Client: The target is a bacterial tRNA nucleotidyltransferase, with this sequence: MIASDVVAFYDRCEATGIWIDGGWSVDALLGEETRPHADLDIAIETRHLPVLHQLLEADGYALVPRDDTTDWNFVLGDTHGRRIDIHAFVFNETGAGILGPPENNHAYPPGSLTGRGKILNREVRCIAPEHLVRFHIGYEPRETDRHDVKLLCERFNIPPPAEYL

My starting design is a 90-residue minibinder: NEEFEREREEIFREFVERVEKIEDEFMENAEEVIEALREIAKSGSYDDRKRRRRVEFLIGLLAFYFYRVFMSYKELMRELAEAEEEERRQ

Modelled complex:
Amino acid sequence: MIASDVVAFYDRCEATGIWIDGGWSVDALLGEETRPHADLDIAIETRHLPVLHQLLEADGYALVPRDDTTDWNFVLGDTHGRRIDIHAFVFNETGAGILGPPENNHAYPPGSLTGRGKILNREVRCIAPEHLVRFHIGYEPRETDRHDVKLLCERFNIPPPAEYL
Amino acid sequence: NEEFEREREEIFREFVERVEKIEDEFMENAEEVIEALREIAKSGSYDDRKRRRRVEFLIGLLAFYFYRVFMSYKELMRELAEAEEEERRQ
Repeated sequence: MIASDVVAFYDRCEATGIWIDGGWSVDALLGEETRPHADLDIAIETRHLPVLHQLLEADGYALVPRDDTTDWNFVLGDTHGRRIDIHAFVFNETGAGILGPPENNHAYPPGSLTGRGKILNREVRCIAPEHLVRFHIGYEPRETDRHDVKLLCERFNIPPPAEYL
Repeated sequence: NEEFEREREEIFREFVERVEKIEDEFMENAEEVIEALREIAKSGSYDDRKRRRRVEFLIGLLAFYFYRVFMSYKELMRELAEAEEEERRQ
């Protein structure tokens, strides 16, 4: 996916309200496309999933089956190879975005869905910088993870996590 | 025919399994939903901000579980229709 694809998708989904997540959230916070991105990760409230499915089905998107597909985390793909990784959540009383069953302890932490970024000339909602850095913890860093964390930490004056030192 | 009947049984079995998993996930939250509703009934008020936020969260979870069951049912109907169309072509 390229930056113009992301802007078109974001505008298409204005009625459902989305947040840019993942690699495109990094570039949105930096205000420029810093590397190629295969997919677009988004966050959305579960209550808007019916409308999202309706819009994207009309645009030729269909479920891309994966071993890790759940009802709250799944991939939709179109006939042009565009892939959207959907993260559906419910806000709880603390402002956390709960992903799936609450007992799984998967959530967007409170305050994480407050980022503001820009892709081309489009202002977008995204993951807040410090939270986005923390989202890169808990697994063996890849080259793209090291790229993203370095740029975020430098731009926003965030101490790098231990795994990235 | 026998192959068609086996396919229909498998489609339905997968649907039942999917719905049972969703129900198990919901039942782990069911007591909290019931207790929240009892607190509203007992207080006679929905004006408490903390209580309203908790109820809204629980309604969001409940609505999502119903949505998942509904989507599972739609998938069942789609698969059954495809199986029936395949049978007609034979």

Where does it sit?

Consultant: On a surface of helices, strands and loops. The binder's second helix lies against target residues including Leu49, Trp72 and Val90, with the acidic Asp71 and Glu93 alongside. Its first helix approaches target Pro101 and Glu103. All structures here are computed, so every effect on binding is a prediction, not a measurement.

Client: Is the Phe57 to Tyr mutant predicted to be the better binder?

Consultant: No, predicted worse. Binder Phe57 rests against target Val90, Asn92 and Ile98, whereas the mutant has no reliable placement. Tyrosine adds only a hydroxyl, and the contacts don't show why that matters here.

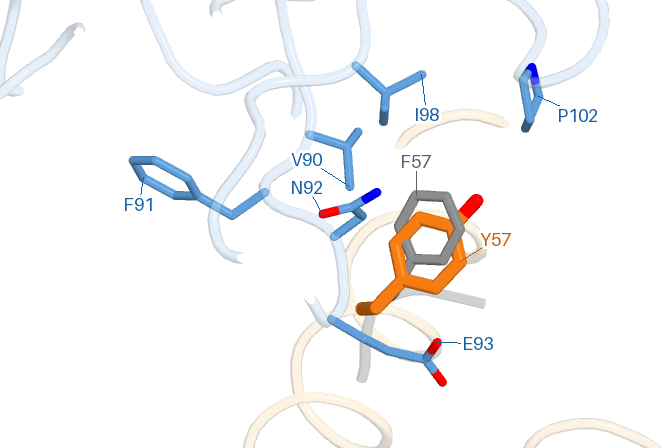
Binder Phe57 (gray) to Tyr (orange), with target residues including Val90, Asn92 and Ile98 in blue. These views use one predicted model apiece and draw its polar contacts as dashes; the text counts only contacts that most of the models share.

Client: True or false: compared with the parent sequence, Val55 to Ile plus Phe57 to Tyr changes binding very little.

Consultant: False; predicted binding deteriorates sharply. Binder Val55, on the second helix, has no consistent target contact, and the mutant's position is uncertain, so the large drop is unexplained. The starting design remains the parent sequence.

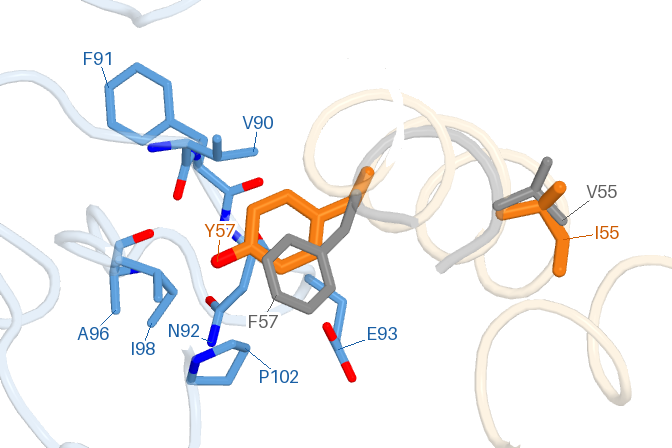
Val55 to Ile and Phe57 to Tyr, overlaid on the parent's pose near target Val90, Asn92 and Ile98.

Client: I'm thinking about Phe64 to Leu with Tyr67 to Trp. Worth it?

Consultant: Probably, yes. A gain in binding is predicted. On the second helix, binder Phe64 touches target Thr46, Asp71 and Trp72, while the smaller leucine meets Thr46 and Gly100. Binder Trp67 keeps tyrosine's contacts with target Leu49 and Pro50, trades a hydrogen bond to His53 for packing, and reaches Phe74 and Asp71, hydrogen bonding to the latter's backbone.

Elsewhere, binder Ala63 meets target Arg47 and binder Lys74 forms a salt bridge with target Glu57, though binder Leu61 leaves target Val90. The broad indole may fill space that leucine frees, but neither mutation can be credited alone. Both carry forward.

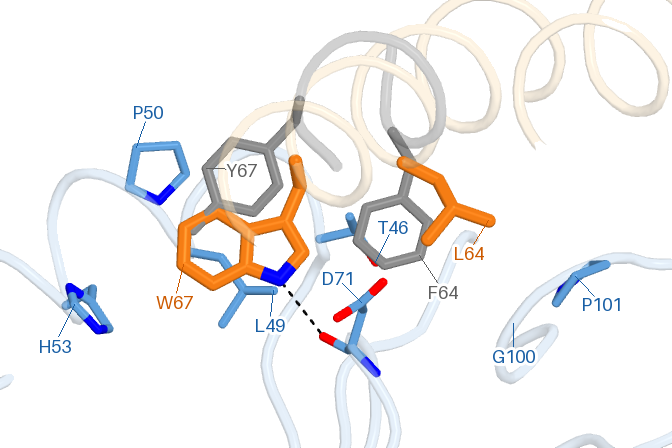
Phe64 to Leu and Tyr67 to Trp, with target Thr46, Leu49, Pro50, His53, Asp71 and Gly100.

Client: Is Arg18 to His with Phe57 to Tyr predicted to bind better than this new parent sequence?

Consultant: No, predicted far worse. Binder Arg18, on the first helix, has no lasting hold on the target, while Phe57 lies against target Val90 and Asn92. No dependable complex emerges to show what their replacements do.

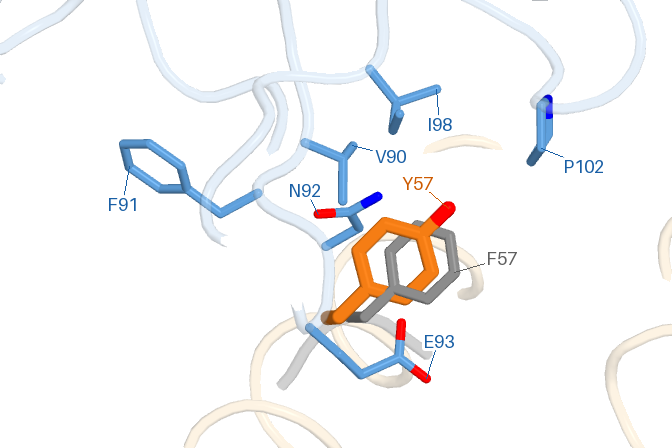
Phe57 to Tyr, superimposed on the parent's pose beside target Val90 and Asn92.

Client: True or false: Glu25 to Asp with Asn29 to Ala makes little difference.

Consultant: False; modelled binding falls steeply. In the parent's first helix, Glu25 sits near the like-charged target Glu103, and Asn29 has no regular partner. Aspartate keeps the charge on a shorter side chain, and alanine removes an amide. The mutant cannot be placed reliably, leaving the cause open.

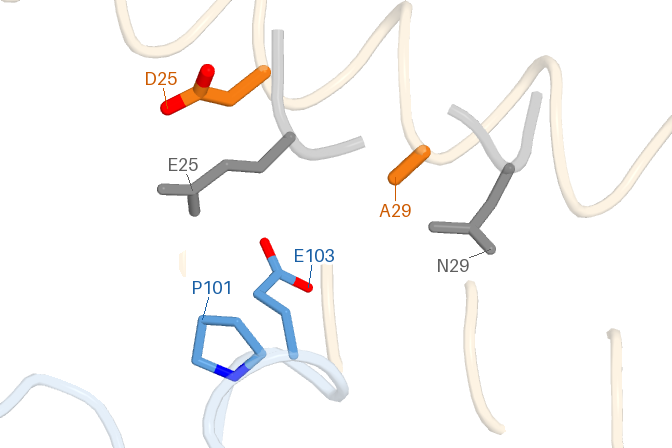
Glu25 to Asp and Asn29 to Ala, laid over the parent's pose near target Pro101 and Glu103.

Client: What about Phe57 to Tyr alone, on the current parent sequence? Worth it?

Consultant: Probably not; binding is predicted to fall a long way. Phenylalanine's packing against target Val90 and Asn92 gives way to an uncertain arrangement. In this background, tyrosine is enough for a large predicted loss without the mutation at binder position 18.

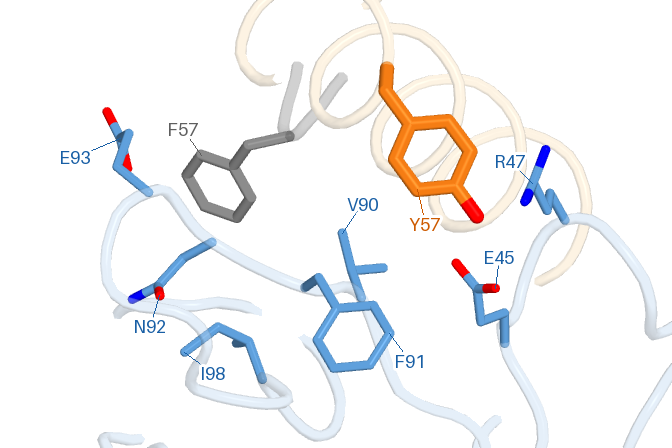
Phe57 to Tyr, overlaid on the parent's pose with target Arg47, Val90 and Asn92.

Client: Is Arg53 to Asp with Leu61 to Lys predicted to be the better binder?

Consultant: No, predicted much worse, with no settled pose. On the second helix, binder Arg53 leans on target Glu93 and binder Leu61 on target Pro102. Aspartate might repel the glutamate, and lysine might put charge into a nonpolar contact; either could be responsible.

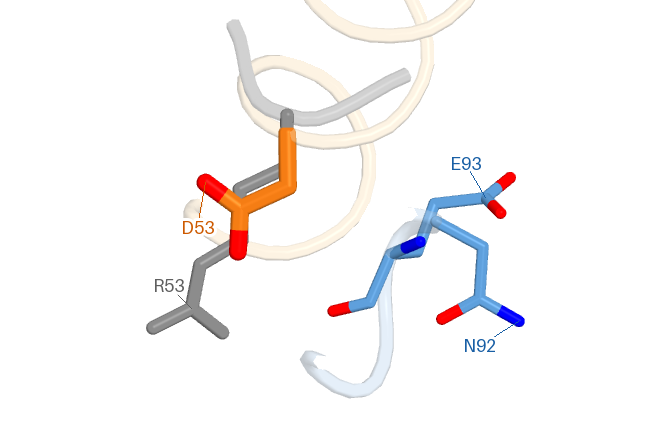
Arg53 to Asp, placed on the parent's pose beside target Asn92 and Glu93.

Client: True or false: Glu28 to Arg changes binding very little.

Consultant: True, as predicted. Binder Glu28, on the first helix, lies near target Glu103, and arginine turns that like-charge pairing into a salt bridge. Competition from water may leave such a bridge worth little. The parent sequence keeps Glu28.

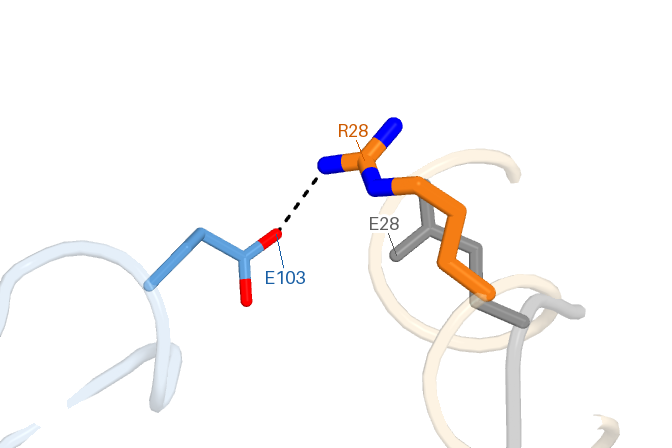
Glu28 to Arg, with target Glu103.

Client: I'm considering Arg53 to Tyr with Leu64 to Asp. Worthwhile?

Consultant: Probably not; a large loss of binding is predicted. Binder Arg53 contacts target Glu93, and binder Leu64 nestles against target Thr46 and Gly100. The mutant has no trustworthy pose. Burying a carboxylate in leucine's place is plausibly costly, though the tyrosine may contribute.

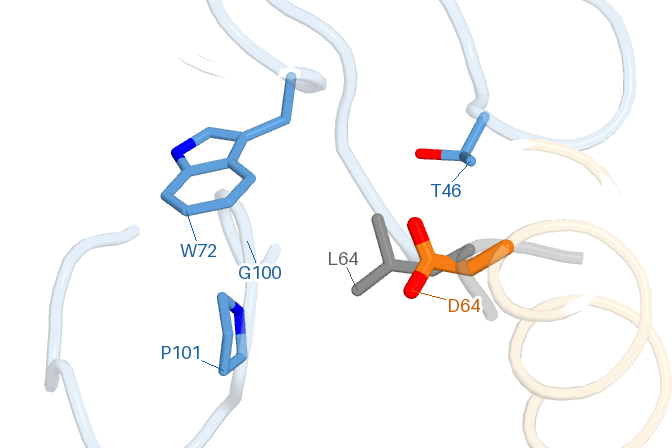
Leu64 to Asp, superimposed on the parent's pose among target Thr46, Trp72 and Gly100.

Client: Is Leu61 to Phe with Met71 to Gln predicted to bind better?

Consultant: No, predicted far worse. Binder Leu61 touches target Pro102, and binder Met71, farther along the same helix, touches target Asp71. The ring might crowd the proline, or polar glutamine might pack less well than methionine, but the mutant's contacts are unresolved.

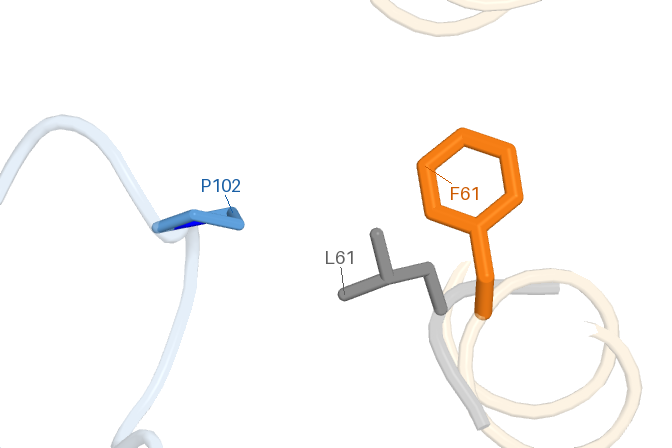
Leu61 to Phe, laid over the parent's pose beside target Pro102.

Client: True or false: Lys42 to Glu with Phe57 to Tyr leaves binding about where it is.

Consultant: False; predicted binding improves. Binder position 42, on the first helix, makes no stable target contact with either side chain, and Tyr57 packs against target Val90 and Asn92 just as phenylalanine does. Binder Asn29 now touches target Pro102 and hydrogen bonds to Glu103. Binder Glu28 is no longer close to that glutamate, while binder Arg68 loses its salt bridge to target Asp71.

Since Tyr57 alone fares badly on the same parent, Glu42 makes the difference in this pairing, though no direct contact explains how. Both join the parent sequence.

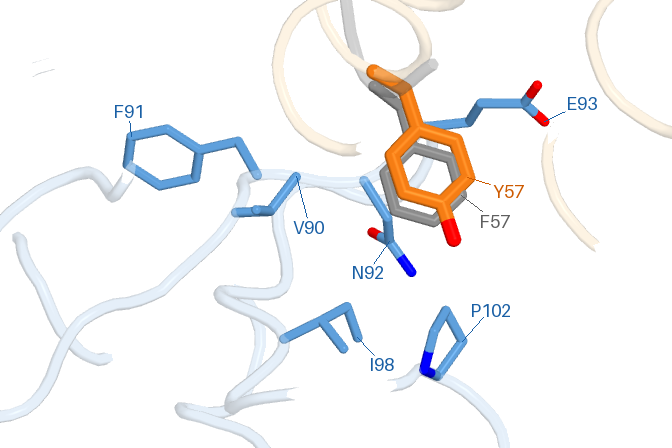
Phe57 to Tyr, with target Val90, Asn92 and Pro102.

Client: How about Arg68 to Tyr? Worth it?

Consultant: Probably not; binding is expected to drop heavily. Even without its salt bridge, binder Arg68 on the second helix lies against target Asp71 and Trp72. The mutant finds no convincing fit. A flexible, positive side chain may suit that acidic and aromatic patch better than a rigid, neutral ring.

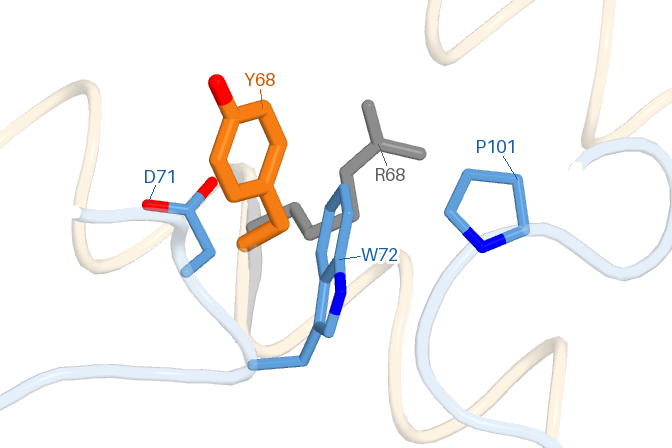
Arg68 to Tyr, overlaid on the parent's pose near target Asp71 and Trp72.

Client: Is Arg53 to Glu with Lys74 to Ala predicted to be the better binder?

Consultant: No, predicted much worse, and its placement is unclear. Binder position 53 would present an acid to target Glu93, while alanine cannot keep binder Lys74's salt bridge to target Glu57. Both mutations remove positive charge facing an acid, so either may hurt.

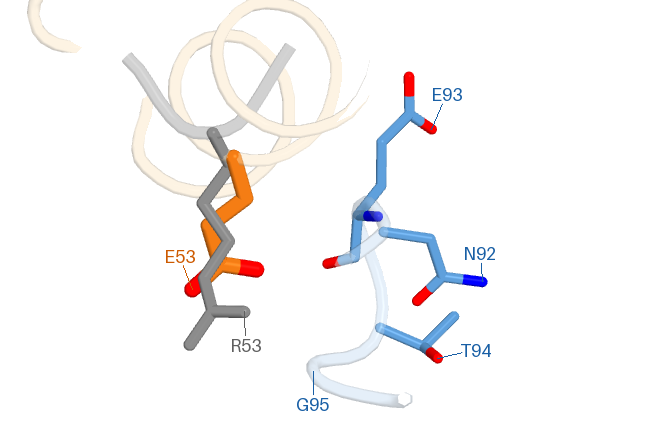
Arg53 to Glu, placed on the parent's pose near target Asn92, Glu93 and Thr94.

Client: True or false: Arg53 to Phe with Trp67 to Phe hardly affects binding.

Consultant: False; computed binding deteriorates greatly, and no clear pose remains. Binder position 53 loses its charge beside target Glu93. At binder position 67, phenylalanine offers less surface to target Leu49, Pro50, His53 and Phe74, and lacks the ring NH to bond with Asp71's backbone. Their separate effects are unknown.

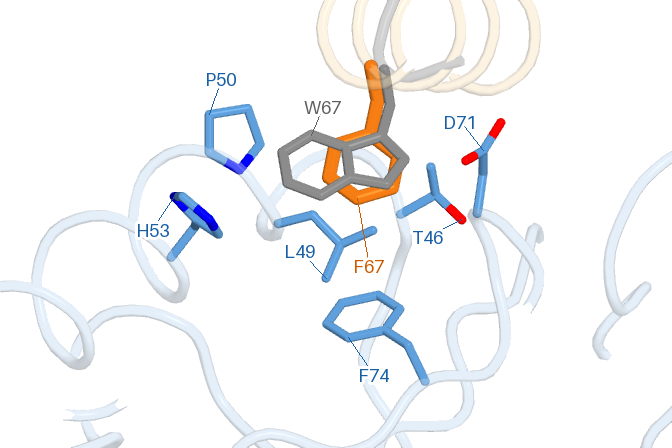
Trp67 to Phe, superimposed on the parent's pose among target Leu49, Pro50, His53, Asp71 and Phe74.

Client: I'm thinking about Arg54 to Leu. Worth it?

Consultant: Probably, yes. A large gain in binding is predicted. In the parent's second helix, Arg54 packs against target Glu93 and forms a salt bridge with it. Leucine keeps the packing without the charge, and binder Arg68 regains its bridge to target Asp71. Leucine may cover the glutamate's nonpolar stem while costing less to immobilize and strip of water. The mutation is kept.

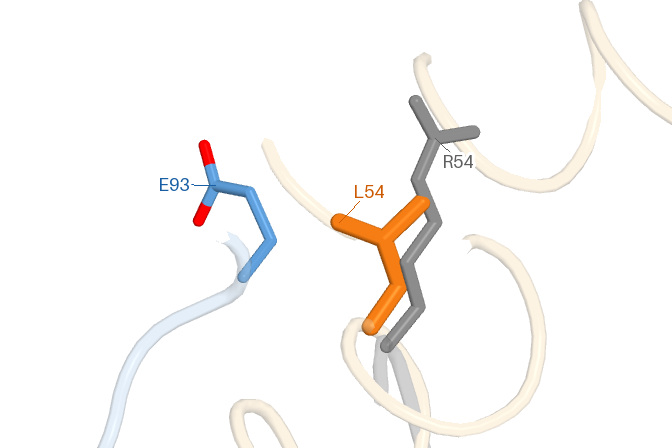
Arg54 to Leu, with target Glu93.

Client: Which design comes out best overall?

Consultant: The one combining Lys42 to Glu, Arg54 to Leu, Phe57 to Tyr, Phe64 to Leu and Tyr67 to Trp. It is predicted to bind far better than the start, with a confidently modelled interface. Its sequence is: NEEFEREREEIFREFVERVEKIEDEFMENAEEVIEALREIAESGSYDDRKRRRLVEYLIGLLALYFWRVFMSYKELMRELAEAEEEERRQ

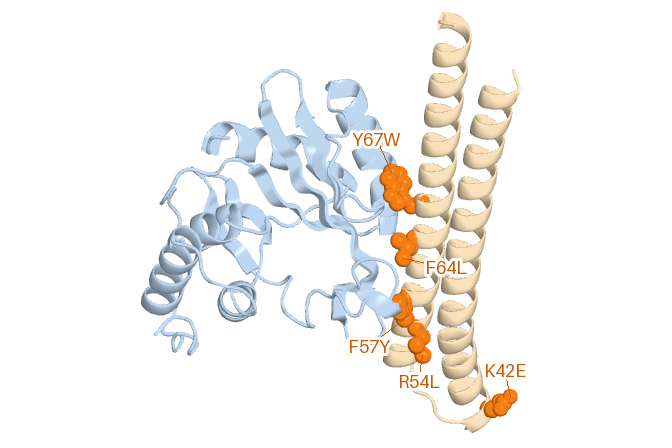
The final complex, with the target pale blue, the binder pale orange and side chains that differ from the start as orange spheres.

Client: So what does this target want from a binder?

Consultant: The predictions favor an interface carried mainly by the binder's second helix. They pair a large aromatic hydrogen bond donor at 67, against target Leu49, Pro50, His53, Asp71 and Phe74, with leucine at binder position 64. They also favor leucine at 54 and retain it at 61. Binder position 57 lays a ring on target Val90 and Asn92, with tyrosine favored only alongside binder Glu42.

Around that packing, binder Arg53, Arg68 and Lys74 face target Glu93, Asp71 and Glu57 respectively, while binder Glu56 pairs with target Arg47 and binder Asn29 bonds to target Glu103.

The predictions discourage tyrosine at binder position 68. On evidence from paired mutations only, they also discourage acids or aromatics at 53, charge at 61 or 64, extra bulk at 61 and phenylalanine at 67. Nor do they reward salt bridges for their own sake: adding one at binder position 28 changes little, while exchanging the one at 54 for nonpolar packing brings a large predicted gain.